# Substitutions in an antibody Fv against ferrous iron transport protein A

The target is ferrous iron transport protein A from Bacillota.

Target sequence: MPLPIAPAGEELTVKKVLLDDKNKRHFENLGITIGSKITVVSQVGGNVILKVREGRLALDRTQAMKILV

Starting Fv, with heavy chain (HC) and light chain (LC) each numbered sequentially: VH: QVQLVQSGAEVKKPGASVKVSCKAFGYTFDDAYMHWVRQAPGQGLEWVGWIIMGFPFPRYAQKFQGRVTMTRDTSISTAYMELSRLRSDDTAVYYCARLVLLDDGPHLSWGQGTMVTVSS VL: DIQMTQSPSSVSASVGDRVTIACQASQYISKYLNWYQQRPGKAPQLLIYKASTLDSGVPSRFSGSGSGTDFTLTINSLQPEDFATYYCQQDVNTIWTFGGGTKLEIK

Modelled complex:
Amino acid sequence: MPLPIAPAGEELTVKKVLLDDKNKRHFENLGITIGSKITVVSQVGGNVILKVREGRLALDRTQAMKILV
Amino acid sequence: QVQLVQSGAEVKKPGASVKVSCKAFGYTFDDAYMHWVRQAPGQGLEWVGWIIMGFPFPRYAQKFQGRVTMTRDTSISTAYMELSRLRSDDTAVYYCARLVLLDDGPHLSWGQGTMVTVSS
Amino acid sequence: DIQMTQSPSSVSASVGDRVTIACQASQYISKYLNWYQQRPGKAPQLLIYKASTLDSGVPSRFSGSGSGTDFTLTINSLQPEDFATYYCQQDVNTIWTFGGGTKLEIK
């Protein structure tokens, strides 16, 4: 499922990233690759806040739509 | 840069099903959302749903839950929308719309539309 | 579900006029509001995304504004090719919801 419709508070595993190679490297630098463990902390107006490892990351709706869990 | 070509017009009786195809030409990736939008004669636009081309996960508008099925065949770059238990108020032009989300914004292409007429 | 209310439903205007079209969301949608133009017998075309960003190739006489729930499309100095139907559309929750449309007719 695309990240914006994923349940909050649950640990999720990234299954696919809908990107060309350039954009894949951007998400890899943020700690998001296939197999990564992430948790949705909150959503407001389509913007998503994630817990990734020990940090928090904000994704806009466009970025979140690219991540499949 | 991507051209979408839809299957031809259909005439159906109430209670039947219709399956509309949407084939992408040009430089295509499996990284797209394929949306389906319909428009009844003289009416506005109505979203039916989407499917992810590279990951067969569909989402449907609540109105169509249980009557619509969206599928895809990535080997031929084609998406399908099937609507069952047709009624006269399903008469509309059905559009596919391919959305690719890039850093410079949405890249959106539309098919030419498929007229589906439901009449006795 | 998020509902989109668009007004007016139709407007008559002359070439060179300025036209404003309003769109209201039933819930907070941030800036995730798009505008489309549809000419008779044609598929819709994206004009504006994220409330105010013009799509590639769209003339600068088109502008969008707003955030939250209230949004506006403005067309400055109408041209003959601008007489069409305009739709707003939210996409904040991965589904698309269209407004009812505004038909812009030549006076």

All structures and outcomes are computed predictions, with no laboratory measurement behind them.

## HC R59S

The HC R59S mutant is set against the starting design, the initial baseline, and its predicted binding is about the same. In CDR-H2, HC Arg59 rests against target Ile5, which the shorter serine scarcely reaches. That contact appears dispensable, but the substitution offers no advantage and is not kept.

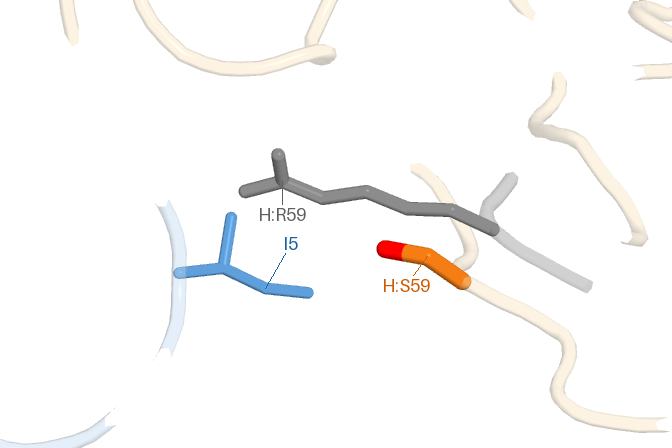
HC R59S beside target Ile5, with the old side chain in gray, the new one in orange and the target residue in blue. In every panel, a dashed line is a polar contact in that particular model; the text counts only contacts that most of the models share.

## HC H107E

With HC H107E, predicted binding improves. Neither histidine nor glutamate at this CDR-H3 position makes a lasting contact with the target, and elsewhere LC Tyr32 loses its packing against target Gly45 and Asn47. The contacts do not explain the gain, although an effect on loop shape or overall charge is possible. The mutant becomes the baseline.

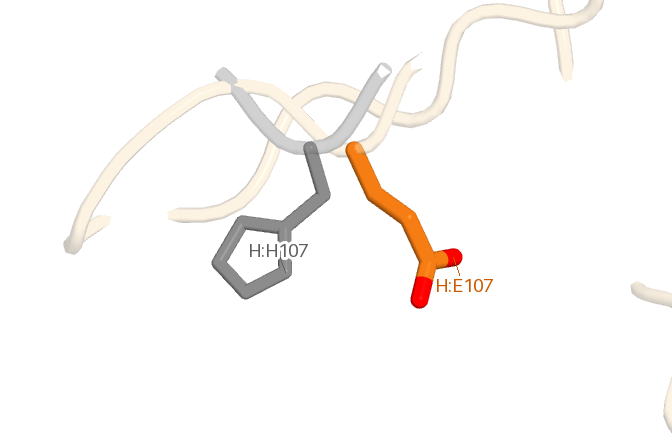
HC H107E, with no target residue near enough to be drawn.

## LC T94I

Modelled binding for LC T94I is weaker than that of the baseline. In CDR-L3, LC Thr94 lies against target Pro4, Ile5 and Met65. Isoleucine retains only Met65, and HC Arg59 also loses target Ile5. The larger side chain may fit poorly beside the target's N-terminal segment, so that added hydrophobic surface yields no added packing. Threonine stays.

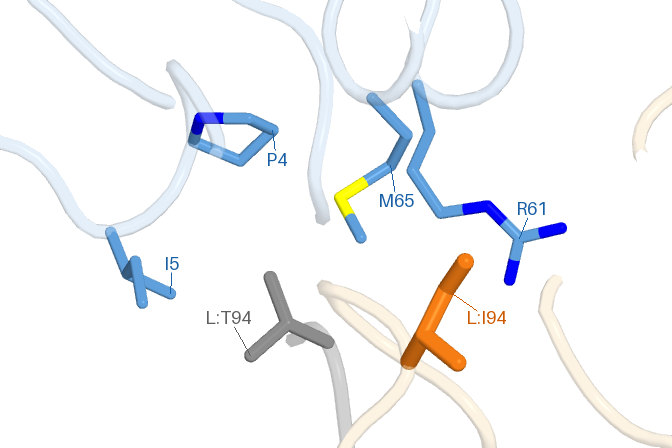
LC T94I with target Pro4, Ile5, Arg61 and Met65.

## LC S30N

Mutant LC S30N shows a computed gain in affinity. In CDR-L1, LC Ser30 only grazes target Gly45, whereas asparagine packs against it and hydrogen bonds to its backbone. LC Tyr32 also regains contact with this glycine, and HC Phe55 with target Lys16. Glycine leaves the main chain accessible, and the longer amide side chain plausibly supplies the reach to use it. The substitution is carried forward.

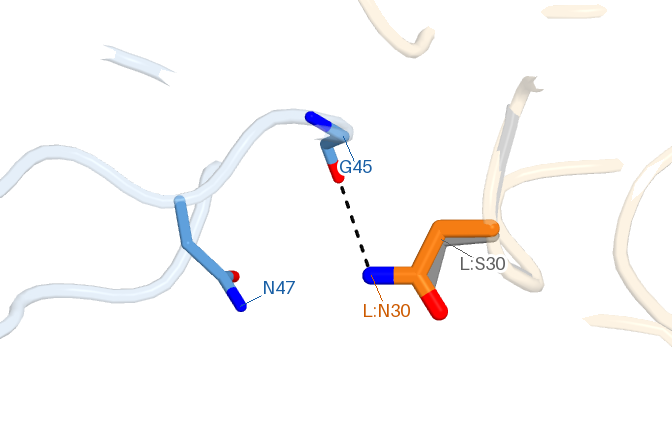
LC S30N with target Gly45 and Asn47.

## LC T94V

Where LC T94V is made, predicted affinity slips. Valine resembles threonine in shape but has a methyl in place of the hydroxyl. It keeps target Ile5 and Met65 and gives up Pro4. New contacts from HC Asp31 to target Lys16 and Leu19 apparently do not compensate, and the baseline is unchanged.

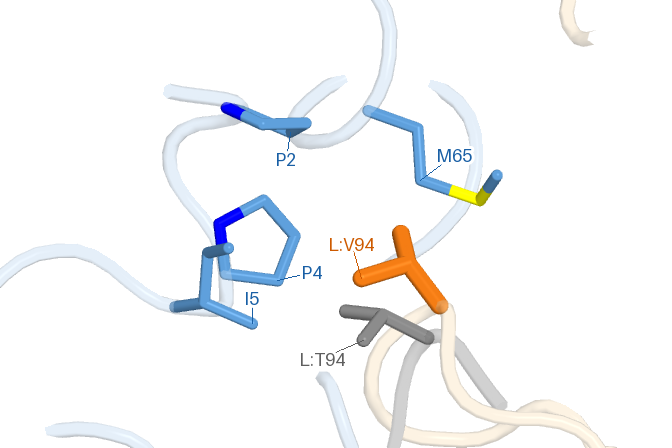
LC T94V with target Pro2, Pro4, Ile5 and Met65.

## HC F55I, HC L102F and LC D91I

Here HC F55I, HC L102F and LC D91I together lower predicted binding sharply. In CDR-H2, HC Phe55 covers target Lys15, Lys16 and Leu68. Isoleucine misses Lys15, and neighbouring HC Gly54 loses its backbone hydrogen bond to target Lys16. In CDR-H3, HC Phe102 reaches target Leu19, where leucine only skims Asp20, Thr62 and Lys66.

In CDR-L3, LC Ile91 keeps a backbone hydrogen bond to target Arg61 and lies against it, but cannot form the salt bridge that aspartate makes. Losing the charge pair and losing the aromatic cover are both plausible costs, which this mutant cannot separate. None of the substitutions is kept.

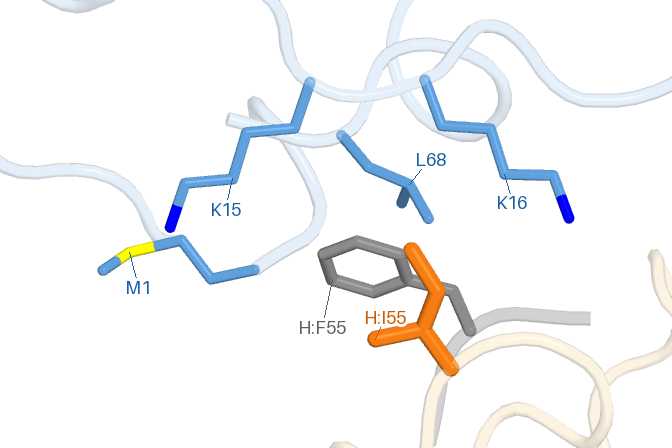
HC F55I with target Met1, Lys15, Lys16 and Leu68.

## HC W50F, HC L101M and HC L102H

The mutant combining HC W50F, L101M and L102H is set against the baseline, and its predicted binding is superior. In CDR-H2, HC Phe50 keeps tryptophan's contact with target Pro2 but not that with Ile5. In CDR-H3, HC Met101 packs against target Thr62 and Met65, where leucine meets Met65 and Lys66, and the backbone hydrogen bond to Lys66 persists. HC His102, like leucine, hardly engages the target.

Elsewhere, HC Asp31 gains a hydrogen bond to the target Leu19 backbone, LC Tyr28 reaches target Val44, and LC Thr94 trades target Ile5 for Pro2. LC Tyr32 loses its hydrogen bond to the target Arg61 backbone. Flexible methionine may suit the helical surface, but no single substitution can be credited. All three enter the baseline.

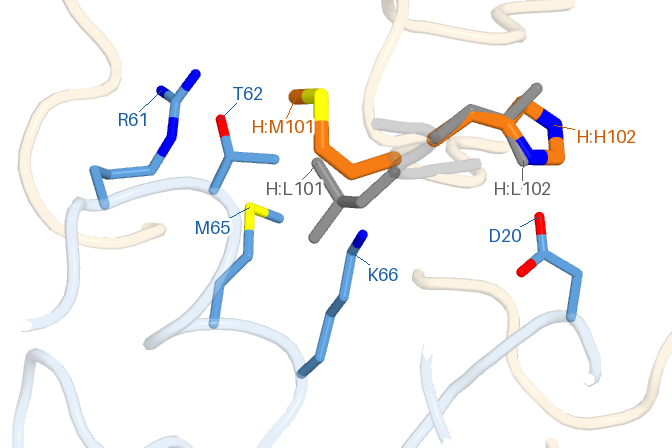
HC L101M and HC L102H with target Asp20, Arg61, Thr62, Met65 and Lys66.

## HC Y33L, HC F57M and LC N93A

With HC Y33L, HC F57M and LC N93A, predicted binding weakens greatly. In the baseline, HC Tyr33 of CDR-H1 sits against target Pro2, Leu18 and Met65 and hydrogen bonds to the Met65 backbone. HC Phe57 of CDR-H2 covers target Met1, Pro2 and Ile5, while LC Asn93 of CDR-L3 is peripheral. The mutant cannot be placed reliably on the target, so its contacts are unknown. Removing two aromatic rings around target Pro2 is a plausible cause, and the baseline stands.

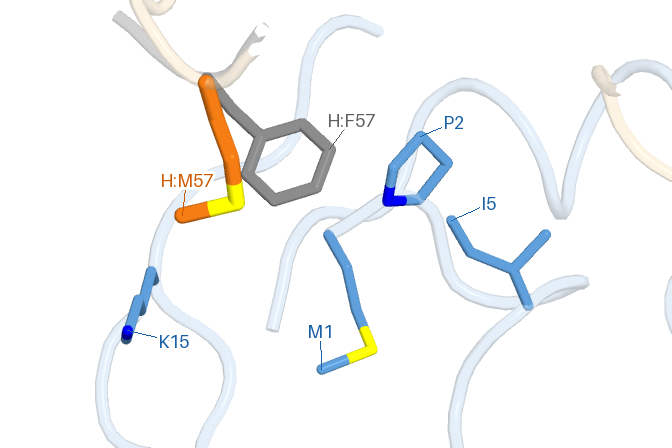
HC F57M with target Met1, Pro2, Ile5 and Lys15.

## LC T94V on the updated baseline

Modelled binding for LC T94V is now about equal to that of the baseline. Threonine here touches target Pro2 and Pro4, and valine keeps both while adding Met65. The earlier valine and isoleucine mutants both lose target Pro4, so tolerance may depend on whether the surroundings let that contact survive. The substitution is not adopted.

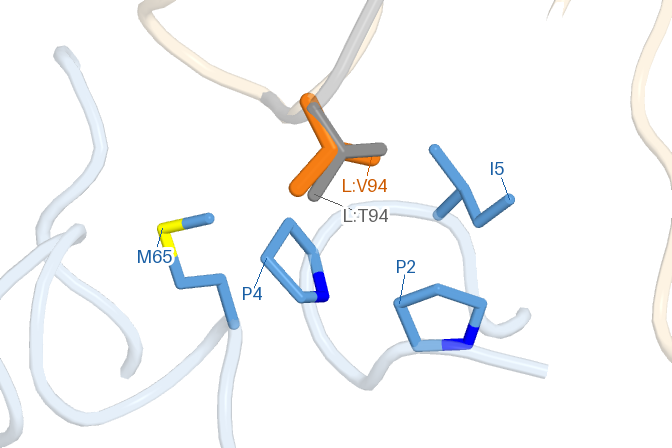
LC T94V on the updated baseline, with target Pro2, Pro4, Ile5 and Met65.

## HC D31G, LC Y28N and LC T94E

The mutant carrying HC D31G, LC Y28N and LC T94E shows a large loss in computed affinity. In the baseline, HC Asp31 of CDR-H1 forms a salt bridge with target Lys16, touches Leu18 and Leu19, and hydrogen bonds to the Leu19 backbone. LC Tyr28 of CDR-L1 lies over target Val44 and Gly45.

The substitutions remove that carboxylate and that ring, and put a charge where LC Thr94 meets two target prolines. Any of these could be costly, but no dependable bound structure emerges to distinguish them. All are discarded.

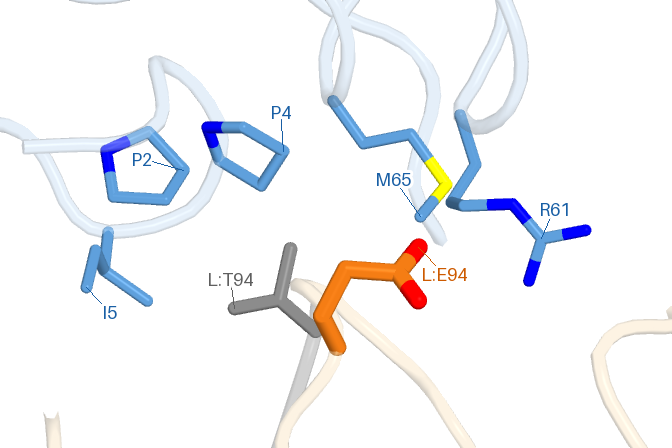
LC T94E laid onto the baseline pose, with target Pro2, Pro4, Ile5, Arg61 and Met65.

## HC M101L, HC H102L and LC N93D

Where HC M101L, HC H102L and LC N93D are made, predicted affinity falls steeply. HC Leu101 contacts target Thr62, Met65 and Lys66, but lacks the backbone hydrogen bond to Lys66 seen with methionine. HC position 102 and LC position 93 remain marginal, and LC Ile95 loses target Ile5.

Leucine supports that hydrogen bond in earlier designs, so its loss probably reflects the combination. The new charge near nonpolar target Pro4 and Ile5 may also be unfavorable, though it is not tested alone. The baseline is retained.

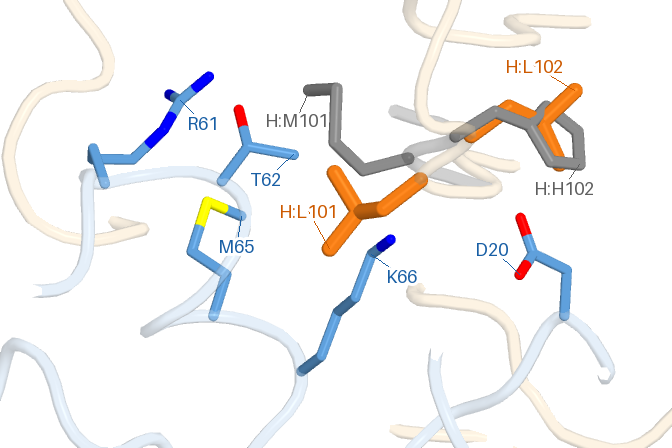
HC M101L and HC H102L with target Asp20, Arg61, Thr62, Met65 and Lys66.

## HC M101F

Here HC M101F lowers predicted binding. Phenylalanine preserves methionine's contacts with target Thr62, Met65 and Lys66 and adds Arg61, while HC Asp31 loses its hydrogen bond to the target Leu19 backbone. A rigid ring on this helix may gain local contact at the expense of fit elsewhere. Methionine stays.

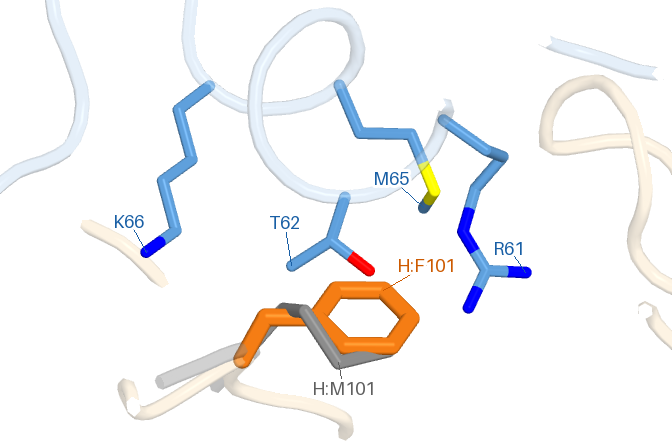
HC M101F with target Arg61, Thr62, Met65 and Lys66.

## HC Y33I

The HC Y33I mutant is set against the baseline, and its predicted binding is far inferior. No reliable bound arrangement is obtained. Isoleucine has neither the ring that spans target Pro2, Leu18 and Met65 nor a hydroxyl for the Met65 backbone. This single substitution points to HC Tyr33 as an anchor, without showing which feature matters more. Tyrosine is kept.

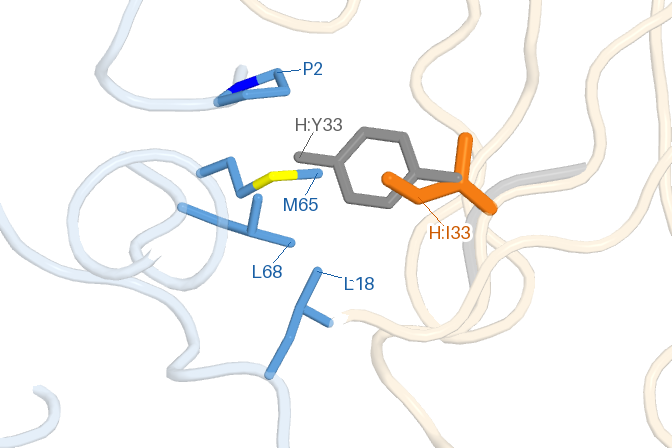
HC Y33I laid onto the baseline pose, with target Pro2, Leu18, Met65 and Leu68.

## HC H102R

With HC H102R, predicted binding holds steady. Both side chains only brush target Thr62 and Lys66, consistent with a tolerant position at the rim. HC Met101 loses its backbone hydrogen bond to target Lys66 at no evident cost, which suggests that this bond alone is not decisive. The baseline keeps histidine.

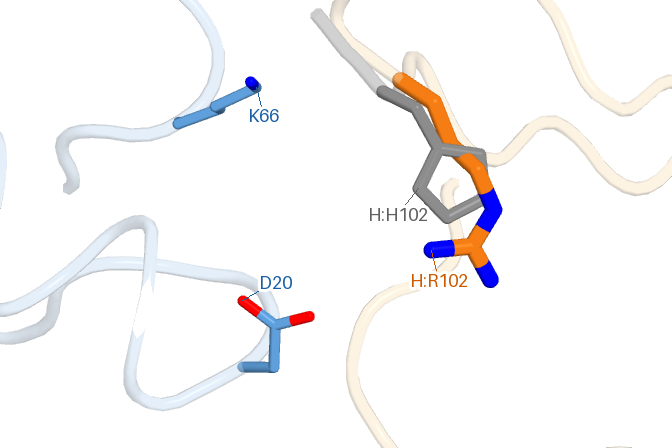
HC H102R with target Asp20 and Lys66.

## HC M101Y

Modelled binding for HC M101Y is weaker than that of the baseline. Tyrosine meets target Arg61 and Met65 but loses Thr62 and the backbone hydrogen bond to Lys66. HC Asp103 comes close to the like charge of target Asp20. Although LC Asn93 gains target Pro4 and Ile5, LC Thr94 loses target Pro4 and HC Tyr33 no longer packs against target Met65. As with phenylalanine, the ring seems to disturb the wider interface, and it is not kept.

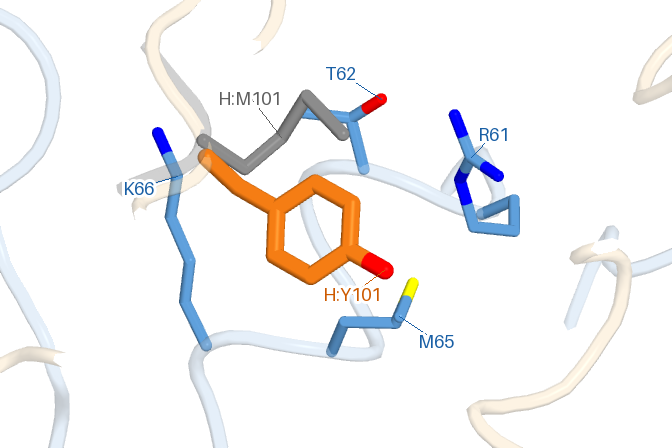
HC M101Y with target Arg61, Thr62, Met65 and Lys66.

## LC I29F

Mutant LC I29F shows a loss in computed affinity. Either residue at this CDR-L1 position makes only glancing contact with target Gly45, but adjacent LC Asn30 loses its hydrogen bond to that glycine's backbone. The bulkier side chain may reshape the loop, and new contacts from LC Tyr32 to target Gly46, Asn47 and Arg61 apparently do not offset this. Isoleucine stays.

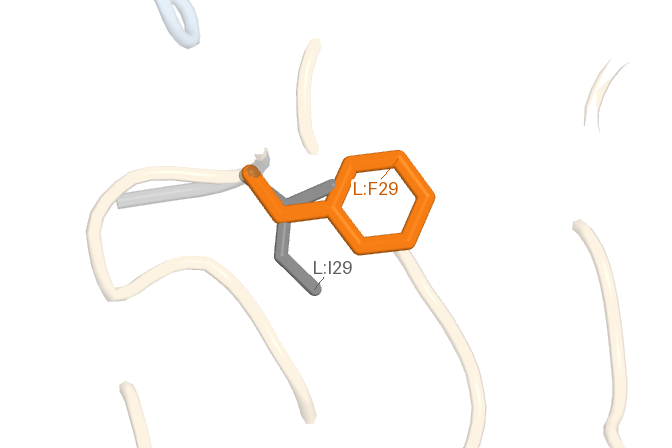
LC I29F, with no target residue near enough to be drawn.

## LC D91Q

Where LC D91Q is made, predicted affinity drops markedly. Glutamine keeps the backbone hydrogen bond to target Arg61 and lies against it, but the salt bridge is gone. LC Tyr32 gains contacts with target Gly46 and Asn47. Since even a polar replacement falls so far short, the negative charge is probably what matters, in keeping with the earlier mutant containing LC D91I. Aspartate is retained.

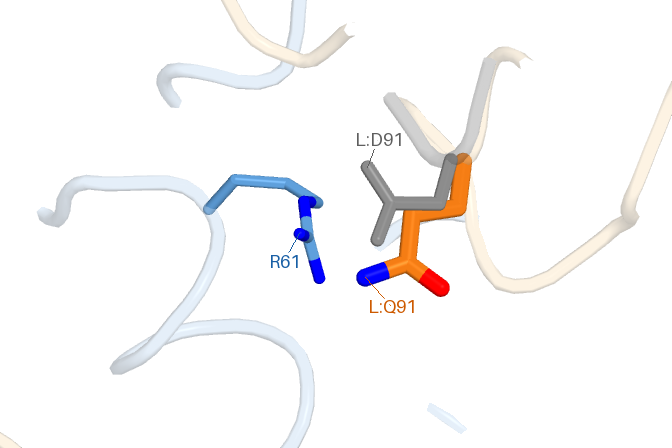
LC D91Q with target Arg61.

## The design with HC W50F, L101M, L102H and H107E and LC S30N

The best design of the series carries these five substitutions. It is predicted to bind far better than the starting Fv, and its interface is modelled with confidence.

Final sequence: VH: QVQLVQSGAEVKKPGASVKVSCKAFGYTFDDAYMHWVRQAPGQGLEWVGFIIMGFPFPRYAQKFQGRVTMTRDTSISTAYMELSRLRSDDTAVYYCARLVMHDDGPELSWGQGTMVTVSS VL: DIQMTQSPSSVSASVGDRVTIACQASQYINKYLNWYQQRPGKAPQLLIYKASTLDSGVPSRFSGSGSGTDFTLTINSLQPEDFATYYCQQDVNTIWTFGGGTKLEIK

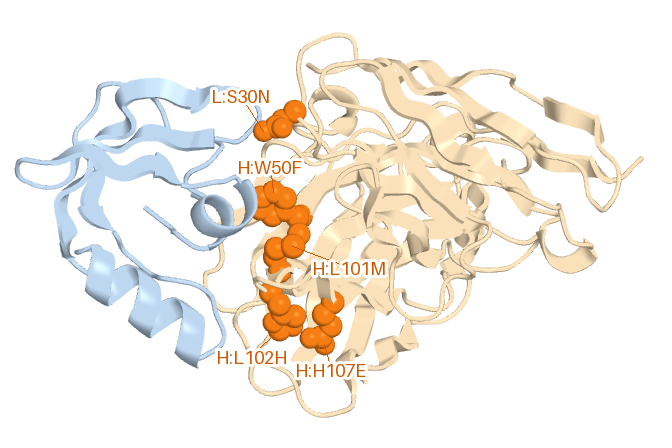
The final complex, with the target in pale blue, the binder in pale orange and the side chains that differ from the start as orange spheres.

## What the target wants from a binder

The predictions most clearly favor tyrosine at HC 33, bridging target Pro2, Leu18 and Met65, and aspartate at LC 91, paired with target Arg61. They also favor asparagine at LC 30 to reach the target Gly45 backbone, flexible methionine at HC 101 against target Thr62 and Met65, and a small residue such as threonine at LC 94 that stays on target Pro4. Glutamate is preferred to histidine at HC 107, for reasons the contacts do not reveal.

Aromatic rings at HC 55, HC 57 and LC 28 and aspartate at HC 31 also appear useful, though that evidence comes only from combined substitutions. HC Asp103 pairs with target Lys66 but is never varied. HC 59 and HC 102 tolerate the single substitutions tried.

The predictions disfavor an aliphatic residue at HC 33, a neutral residue at LC 91, an aromatic ring at HC 101 or LC 29, and extra bulk at LC 94. Added contacts are not expected to strengthen binding when they come at the cost of the fit around them.